# Reading the interface between a minibinder and a YHS domain protein

The starting design was an 87-residue helical minibinder, modelled against a YHS domain protein from Gammaproteobacteria. All structures and outcomes here were computed, and none was measured in an experiment.

Target sequence: MSIIKTTFLGLMLVSFSGLSFSADPEIYSHKRLGAVKGVDVVAYFSLNPGDSAVEGKKEYRHIWKDTEWRFATPDNRDAFIENPERYAPQFGGYCAFAAAHNFTTSIWPDSWIIIDDKLYLNHNRTSAKKFRKSPEYYIEKASKNWPTVLEKCERRKKCKKPFKIKS

Starting binder: DDFTDEEDAKAIKFYQKSLTNTNKDLAKFKKKFAKGEITAKDFKDLKKLLDLVEEAIDQIEMKSLKKEFKKTAKKIKAFIKKVKKAA

The predicted pose of the binder on its target:
Amino acid sequence: MSIIKTTFLGLMLVSFSGLSFSADPEIYSHKRLGAVKGVDVVAYFSLNPGDSAVEGKKEYRHIWKDTEWRFATPDNRDAFIENPERYAPQFGGYCAFAAAHNFTTSIWPDSWIIIDDKLYLNHNRTSAKKFRKSPEYYIEKASKNWPTVLEKCERRKKCKKPFKIKS
Amino acid sequence: DDFTDEEDAKAIKFYQKSLTNTNKDLAKFKKKFAKGEITAKDFKDLKKLLDLVEEAIDQIEMKSLKKEFKKTAKKIKAFIKKVKKAA
């Protein structure tokens, strides 16, 4: 069967019925909406603090790092294509506060902040508030954790289930 | 296991607080609904709230915590249906 190929990377990314690893990808992707739950990441850089995220449209999409990114306009999509690292959220678009605590979780697109021209996302208002109280501290912790947090996830199902508590 | 007991405890606390915050937000939406003040943005935020809870369910292995998230997801789904009927 040449359609289903397992590579070492593919084993982490390709699901088999009943035997899949629950690995977190480099980029957080919503199962139906893609990166950042379908929000236009370029648009954040034109928003004021506290503004709601701008929804992207499927017709203005781009595939980057095996992930679908959606944009509200073709101009924003083209800006991302030209320099994706300028606009892509830090820490793969997972919660920055959680990354500082050495685990991955999803995000709420309205819980965003830009610091030094870098986009950070958080899980909810509470994690965003905590992150904003000491941003340099949490960014440094997340940066130190980040090189290995996805490797830990790929080796262990815990990243899809970020903790294993005695049950 | 690569996680320490301390890291597991922090992740549990994180999700417990996420659940508490979710239930507070749901209560706020229910109050707005009772006053006839639910906006289109509120309805979108309700759907985002459900989505956040459902993603957490997929990530949580601790049975008791997962069960509480499932109960909250059911409450949010029921409330979304109620809001739709009133629209």

The binder's first two helices formed most of the interface. On helix 1, A11, F14 and Y15 lay against a largely aromatic target surface comprising F97, F103, T105, H123 and F163, while N21 and D25 reached the target's T126 and R125. On helix 2, D45, K48 and L49 gathered around the target's W108, and D51 and E55 made polar contacts near the target's K37. The following loop rested beside the target's C-terminal tail.

Each mutant carried one binder substitution and was compared with the parent sequence, meaning the best design up to that point.

## 1. K48W

K48W outperformed the parent sequence in silico. The lysine on helix 2 had leaned on the target's W108 and formed a salt bridge with its D110. Tryptophan gave up the charge pairing and lay against W108, P109 and D110. Elsewhere, binder D2 gained a salt bridge to target R155, and binder E55 settled against target S106.

Exposed salt bridges often contribute little because water competes for both charges, so an uncharged side chain may have suited this tryptophan and proline surface better. K48W was carried forward.

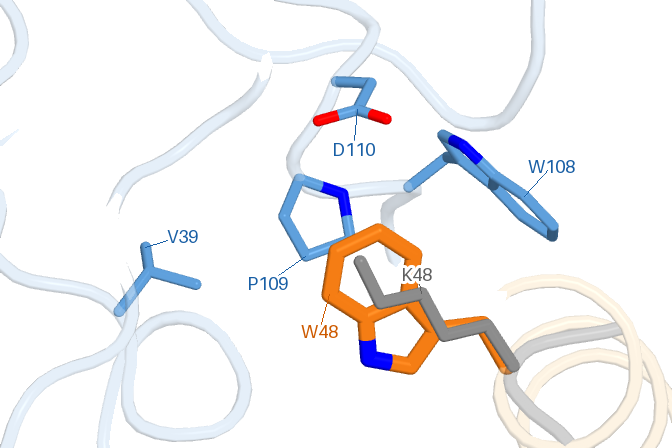
K48W beside target V39, W108, P109 and D110, with the old side chain gray, the new one orange and target residues blue. Only one of the repeated predictions is pictured each time, with dashes for its possible hydrogen bonds; the text follows the consensus of the predictions, so the two can differ.

## 2. I12Y

I12Y left the in silico standing about where it was. Isoleucine on helix 1 had touched the target's I165. Tyrosine kept that contact and reached F163 too, while binder M62 also met I165. The extra packing against the target's tail brought no evident advantage, and I12 stayed.

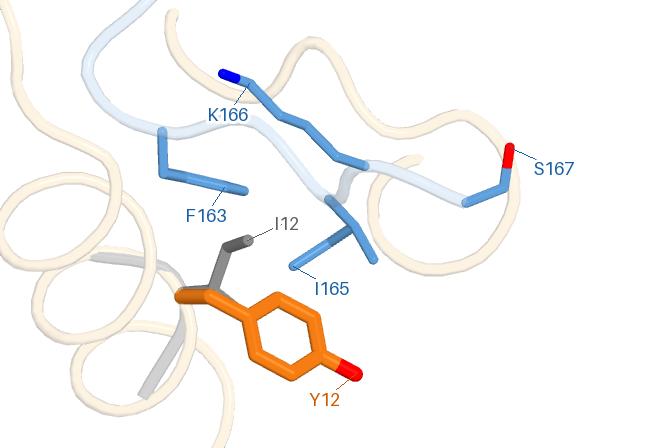
I12Y with target F163, I165, K166 and S167.

## 3. F14W

The F14W mutant underperformed the parent sequence in silico. Phenylalanine had nestled among the target's F97, F103, T105 and H123. Tryptophan retained these neighbours and added C95, A98 and S127. Binder I12, I60 and M62 gained contacts with the target's tail, but binder D1 and D2 lost salt bridges to target R156 and R155, and binder K10 left target H101.

The larger ring may have crowded a site that phenylalanine already filled, nudging helix 1. Touching more residues need not mean fitting better. F14 was retained.

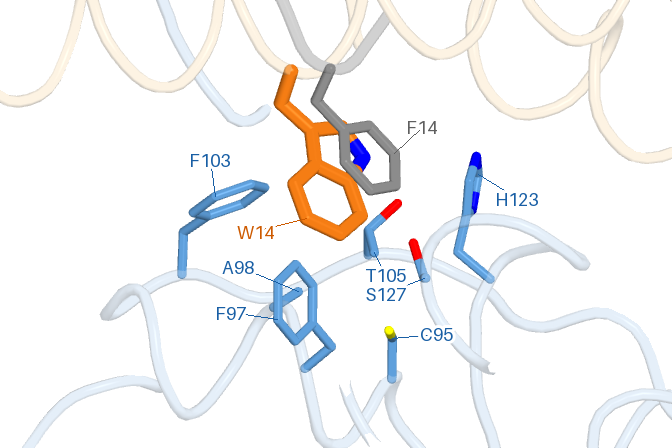
F14W among target C95, F97, A98, F103, T105, H123 and S127.

## 4. N21D

With N21D, the mutant outperformed the parent sequence in silico. Asparagine on helix 1 had hydrogen-bonded to the target's T126, and aspartate bonded to both N124 and T126. Binder D1 and F3 meanwhile lost contact with target R156.

Aspartate has nearly the shape of asparagine, but both its side-chain oxygens accept hydrogen bonds, which plausibly suited the donors here. Its negative charge may also have been welcome near the target's R125, although no salt bridge between them appeared. The parent sequence now carried K48W and N21D.

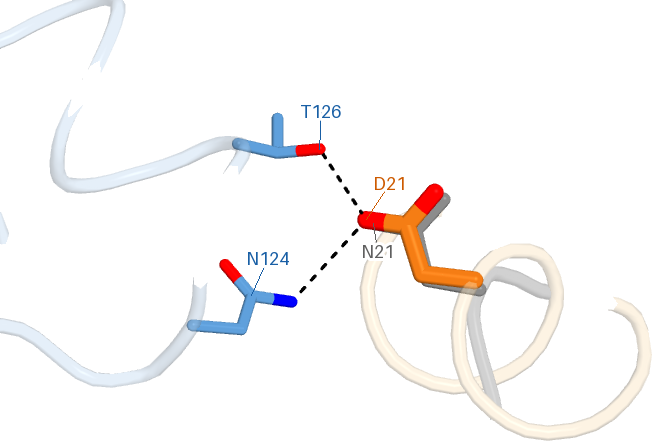
N21D beside target N124 and T126.

## 5. D2E

D2E performed much like the parent sequence in silico. Aspartate, in the binder's N-terminal loop, had rested on the target's K152 and made a backbone hydrogen bond to it. The longer glutamate found no lasting partner, suggesting that this terminal contact contributed little. D2 stayed.

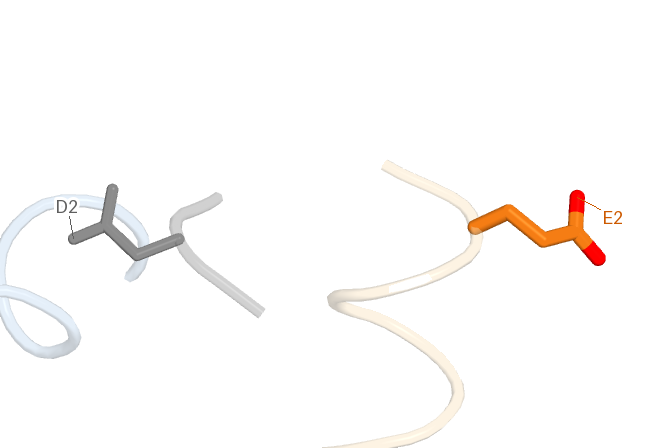
D2E, with the old binder laid onto the new pose and no target residue close enough to draw.

## 6. F3H

F3H made no appreciable difference in silico. Phenylalanine had only grazed the target's N102, and the more polar histidine only brushed K164. Binder K44 also lost its salt bridge to target E55. Neither ring was well engaged, which probably explains the tolerance, and F3 remained.

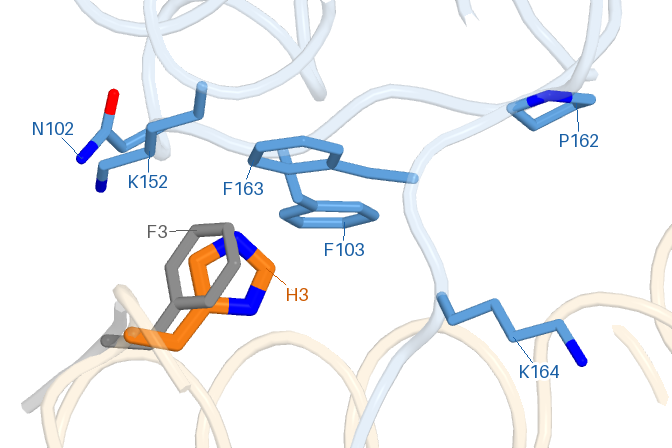
F3H near target N102, F103, K152, P162, F163 and K164.

## 7. Y15S

The Y15S mutant roughly matched the parent sequence in silico. Tyrosine on helix 1 had packed against the target's F103 and F163 and hydrogen-bonded to T105. The much smaller serine held no persistent contact, and the binder shifted on the target. The contacts do not explain why so substantial a loss was tolerated. Y15 was kept.

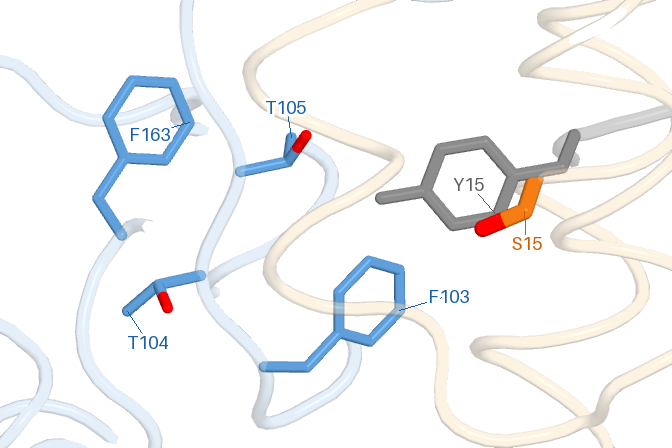
Y15S with target F103, T104, T105 and F163.

## 8. Q59A

For Q59A, performance in silico was essentially unchanged. Glutamine at the end of helix 2 had hydrogen-bonded to the backbone of the target's T104. Alanine, lacking a polar side chain, merely skimmed K161 and P162. That bond appeared dispensable, perhaps because water could replace it. Q59 stayed.

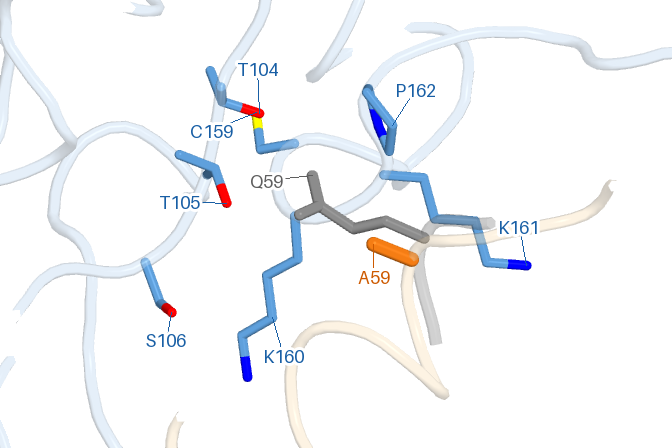
Q59A near target T104, T105, S106 and C159 through P162.

## 9. D51L

D51L finished level with the parent sequence in silico. Aspartate on helix 2 had both touched and hydrogen-bonded to the target's H30. Leucine lay against H30 and K37, and binder E61 gained a salt bridge to target R156. A histidine ring and a lysine's hydrocarbon stem both offer packing surface, so nonpolar contact may have offset the lost bond. D51 remained.

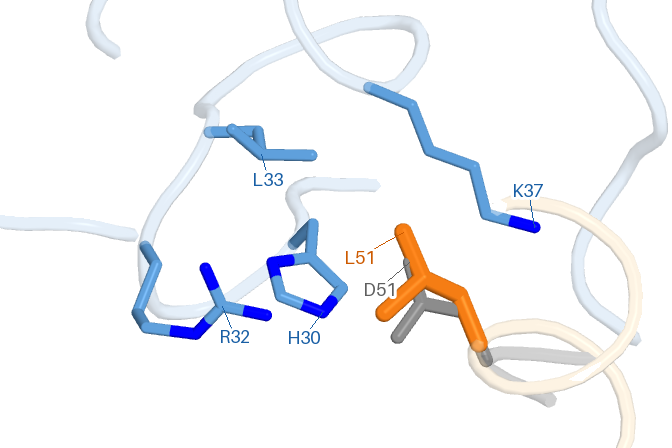
D51L beside target H30, R32, L33 and K37.

## 10. S64K

S64K had no clear effect in silico. Neither serine nor lysine at this helix 3 position stayed in contact with the target, so the added length and charge presumably met only solvent. The substitution was not adopted.

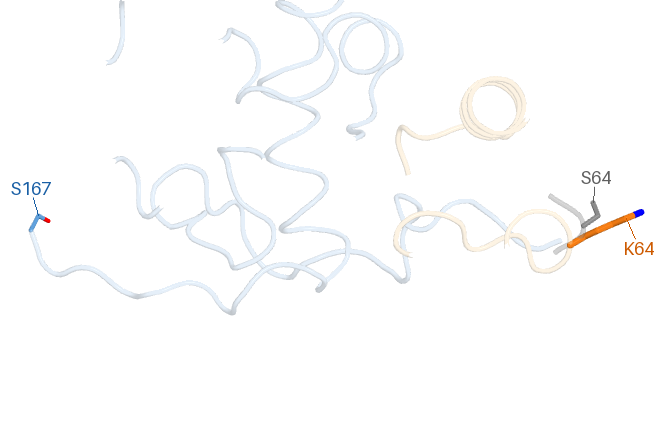
S64K with target S167.

## 11. W48V

In silico, W48V held about even with the parent sequence. Tryptophan had covered the target's W108 and P109, whereas valine reached only W108. Binder L52 gained packing against target S106 and W108, possibly compensating. A large aromatic ring therefore seemed unnecessary at position 48, though W48 stayed.

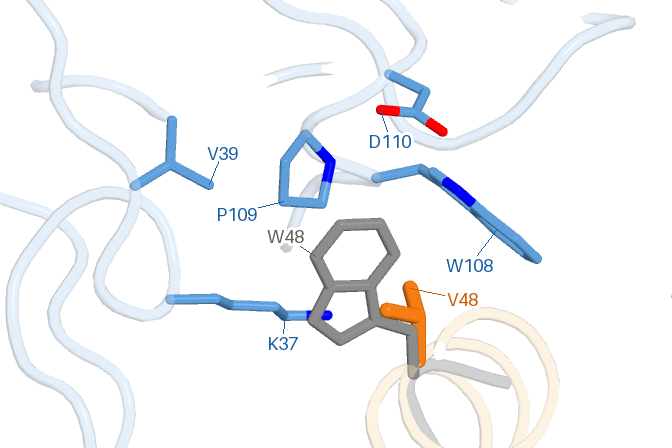
W48V beside target K37, V39, W108, P109 and D110.

## 12. W48Q

W48Q neither outperformed nor underperformed the parent sequence in silico. Glutamine preserved tryptophan's contacts with the target's W108 and P109 and added K37. Binder L52 again met target W108, while binder D51 lost its packing on target H30.

Aromatic, aliphatic and polar side chains had thus performed alike here. All were uncharged, so the earlier gain may have come from removing lysine's positive charge near the target's K37. This remains an inference, since lysine was not retested alongside D21. W48 was retained.

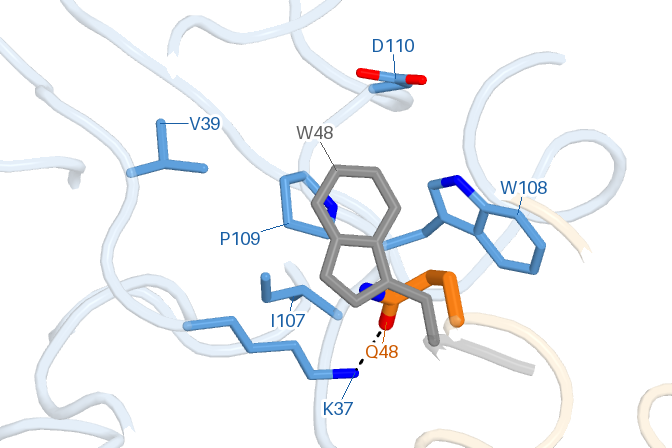
W48Q with target K37, V39, I107, W108, P109 and D110.

## 13. E61D

The E61D mutant was on a par with the parent sequence in silico. Glutamate, in the loop after helix 2, had scarcely reached the target's F163. The shorter aspartate rested against R156. Bringing an acid to that arginine yielded no apparent benefit, and E61 stayed.

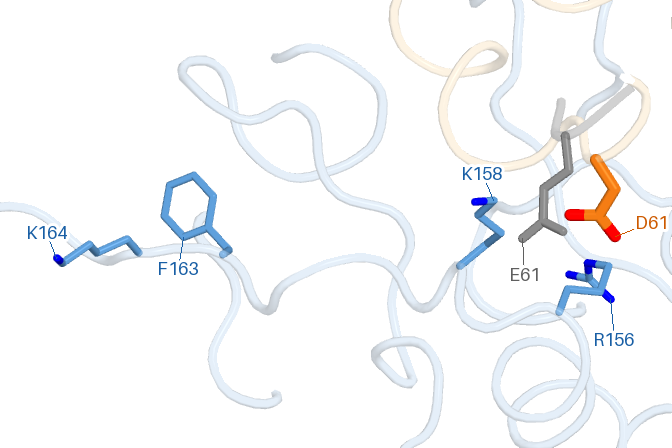
E61D near target R156, K158, F163 and K164.

## 14. D2G

D2G produced little change in silico. Aspartate's packing and backbone bond with the target's K152 disappeared, glycine made no stable contact, and binder K10 left target H101. As with glutamate, the loss was tolerated, consistent with a loosely attached N-terminus. D2 was kept.

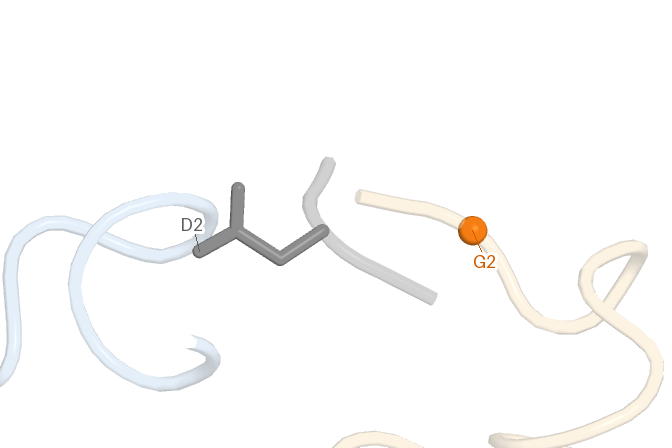
D2G, with the old binder laid onto the new pose and no target residue near enough to show.

## 15. A9D

After A9D, in silico performance was about the same. Although position 9 lay on helix 1, neither alanine nor aspartate engaged the target consistently. The new charge probably remained in water, and A9 stayed.

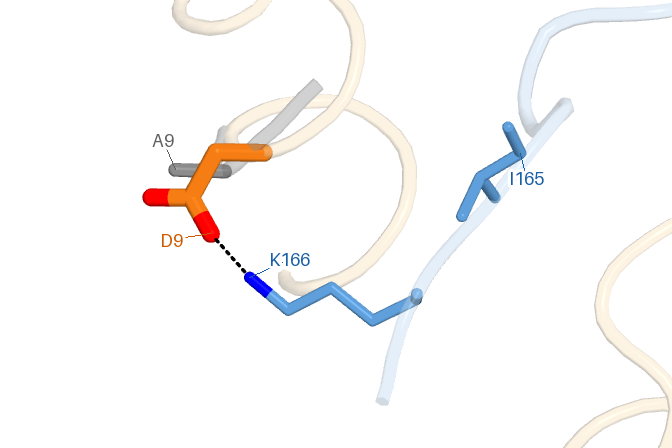
A9D with target I165 and K166.

## 16. E7K

E7K performed comparably to the parent sequence in silico. Glutamate, early in helix 1, had touched and hydrogen-bonded to the target's N102. Lysine lost the bond but lay along N102 and F103, and the binder's placement changed. These partners were uncharged, which may explain why either charge served. E7 remained.

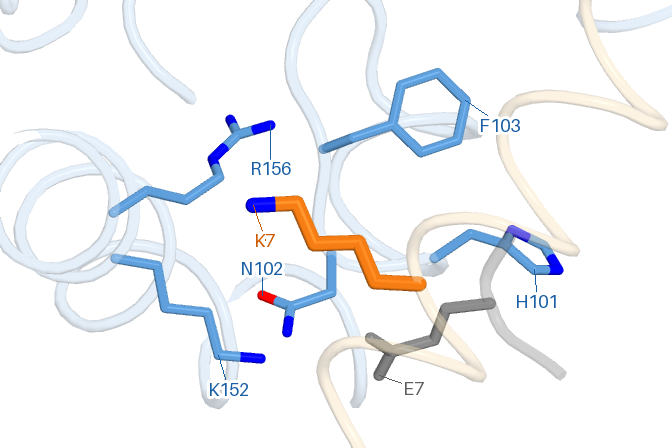
E7K near target H101, N102, F103, K152 and R156.

## 17. E61T

Little separated E61T from the parent sequence in silico. Threonine exchanged glutamate's glancing contact with the target's F163 for packing against K161. Together with the aspartate mutant, this suggested that the loop position required neither length nor negative charge. E61 was kept.

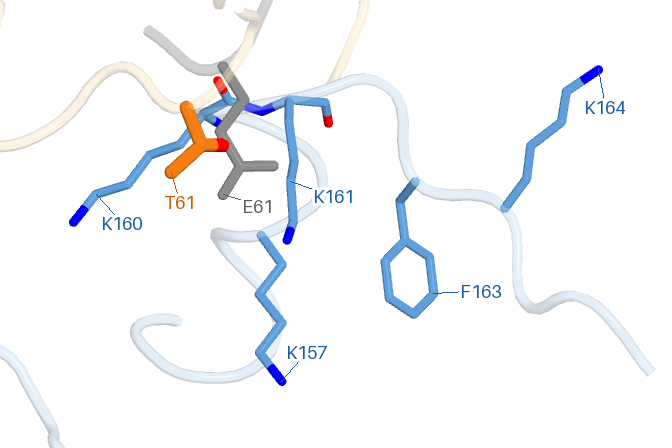
E61T near target K157, K160, K161, F163 and K164.

## 18. E55K

E55K underperformed the parent sequence in silico by a wide margin. The binder's glutamate on helix 2 had packed against and hydrogen-bonded to the target's Y28 and S106, and formed a salt bridge with its K37. The lysine mutant could not be placed reliably on the target, so its contacts were unknown.

Lysine cannot accept hydrogen bonds as a carboxylate does, and it would put a positive charge beside target K37. Lost bonding and repulsion probably acted together. Binder E55 was retained.

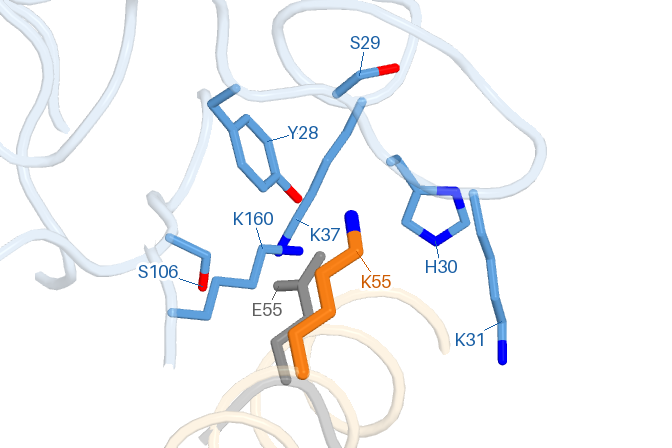
E55K, with the mutant laid onto the earlier design's pose, near target Y28, S29, H30, K31, K37, S106 and K160.

## What the target wants from a binder

The best design overall carried K48W and N21D. It greatly outperformed the starting design in silico, and its interface was predicted with confidence.

Final binder: DDFTDEEDAKAIKFYQKSLTDTNKDLAKFKKKFAKGEITAKDFKDLKWLLDLVEEAIDQIEMKSLKKEFKKTAKKIKAFIKKVKKAA

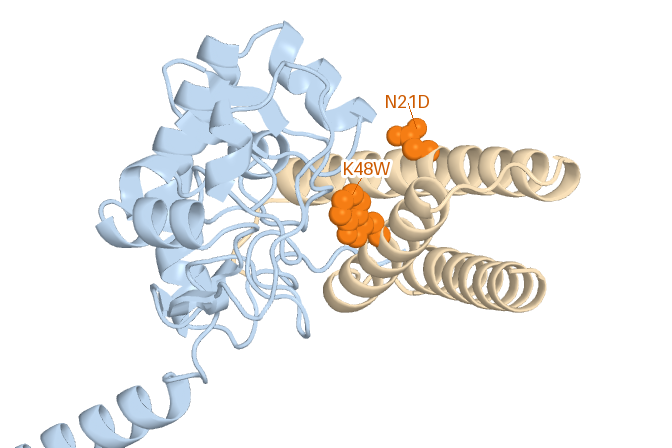
The final complex, with the target pale blue, the binder pale orange and side chains that differ from the start as orange spheres.

On helix 1, the predictions favor phenylalanine at position 14, against the target's F97, F103, T105 and H123, and aspartate at 21, bonding to the target's N124 and T126. On helix 2, they favor an uncharged residue at 48 against target W108, where tryptophan, valine and glutamine served similarly, and glutamate at 55 facing target Y28, S106 and K37.

Binder positions 2, 3, 7, 9, 12, 15, 51, 59, 61 and 64 tolerated the single substitutions tried, although those at 7 and 15 moved the binder. Contacts made by A11, S18, D25, L49 and L52 persisted, but their importance went untested. The predictions argue against tryptophan at binder position 14, a return to lysine at 48 or asparagine at 21 and, most strongly, lysine at 55.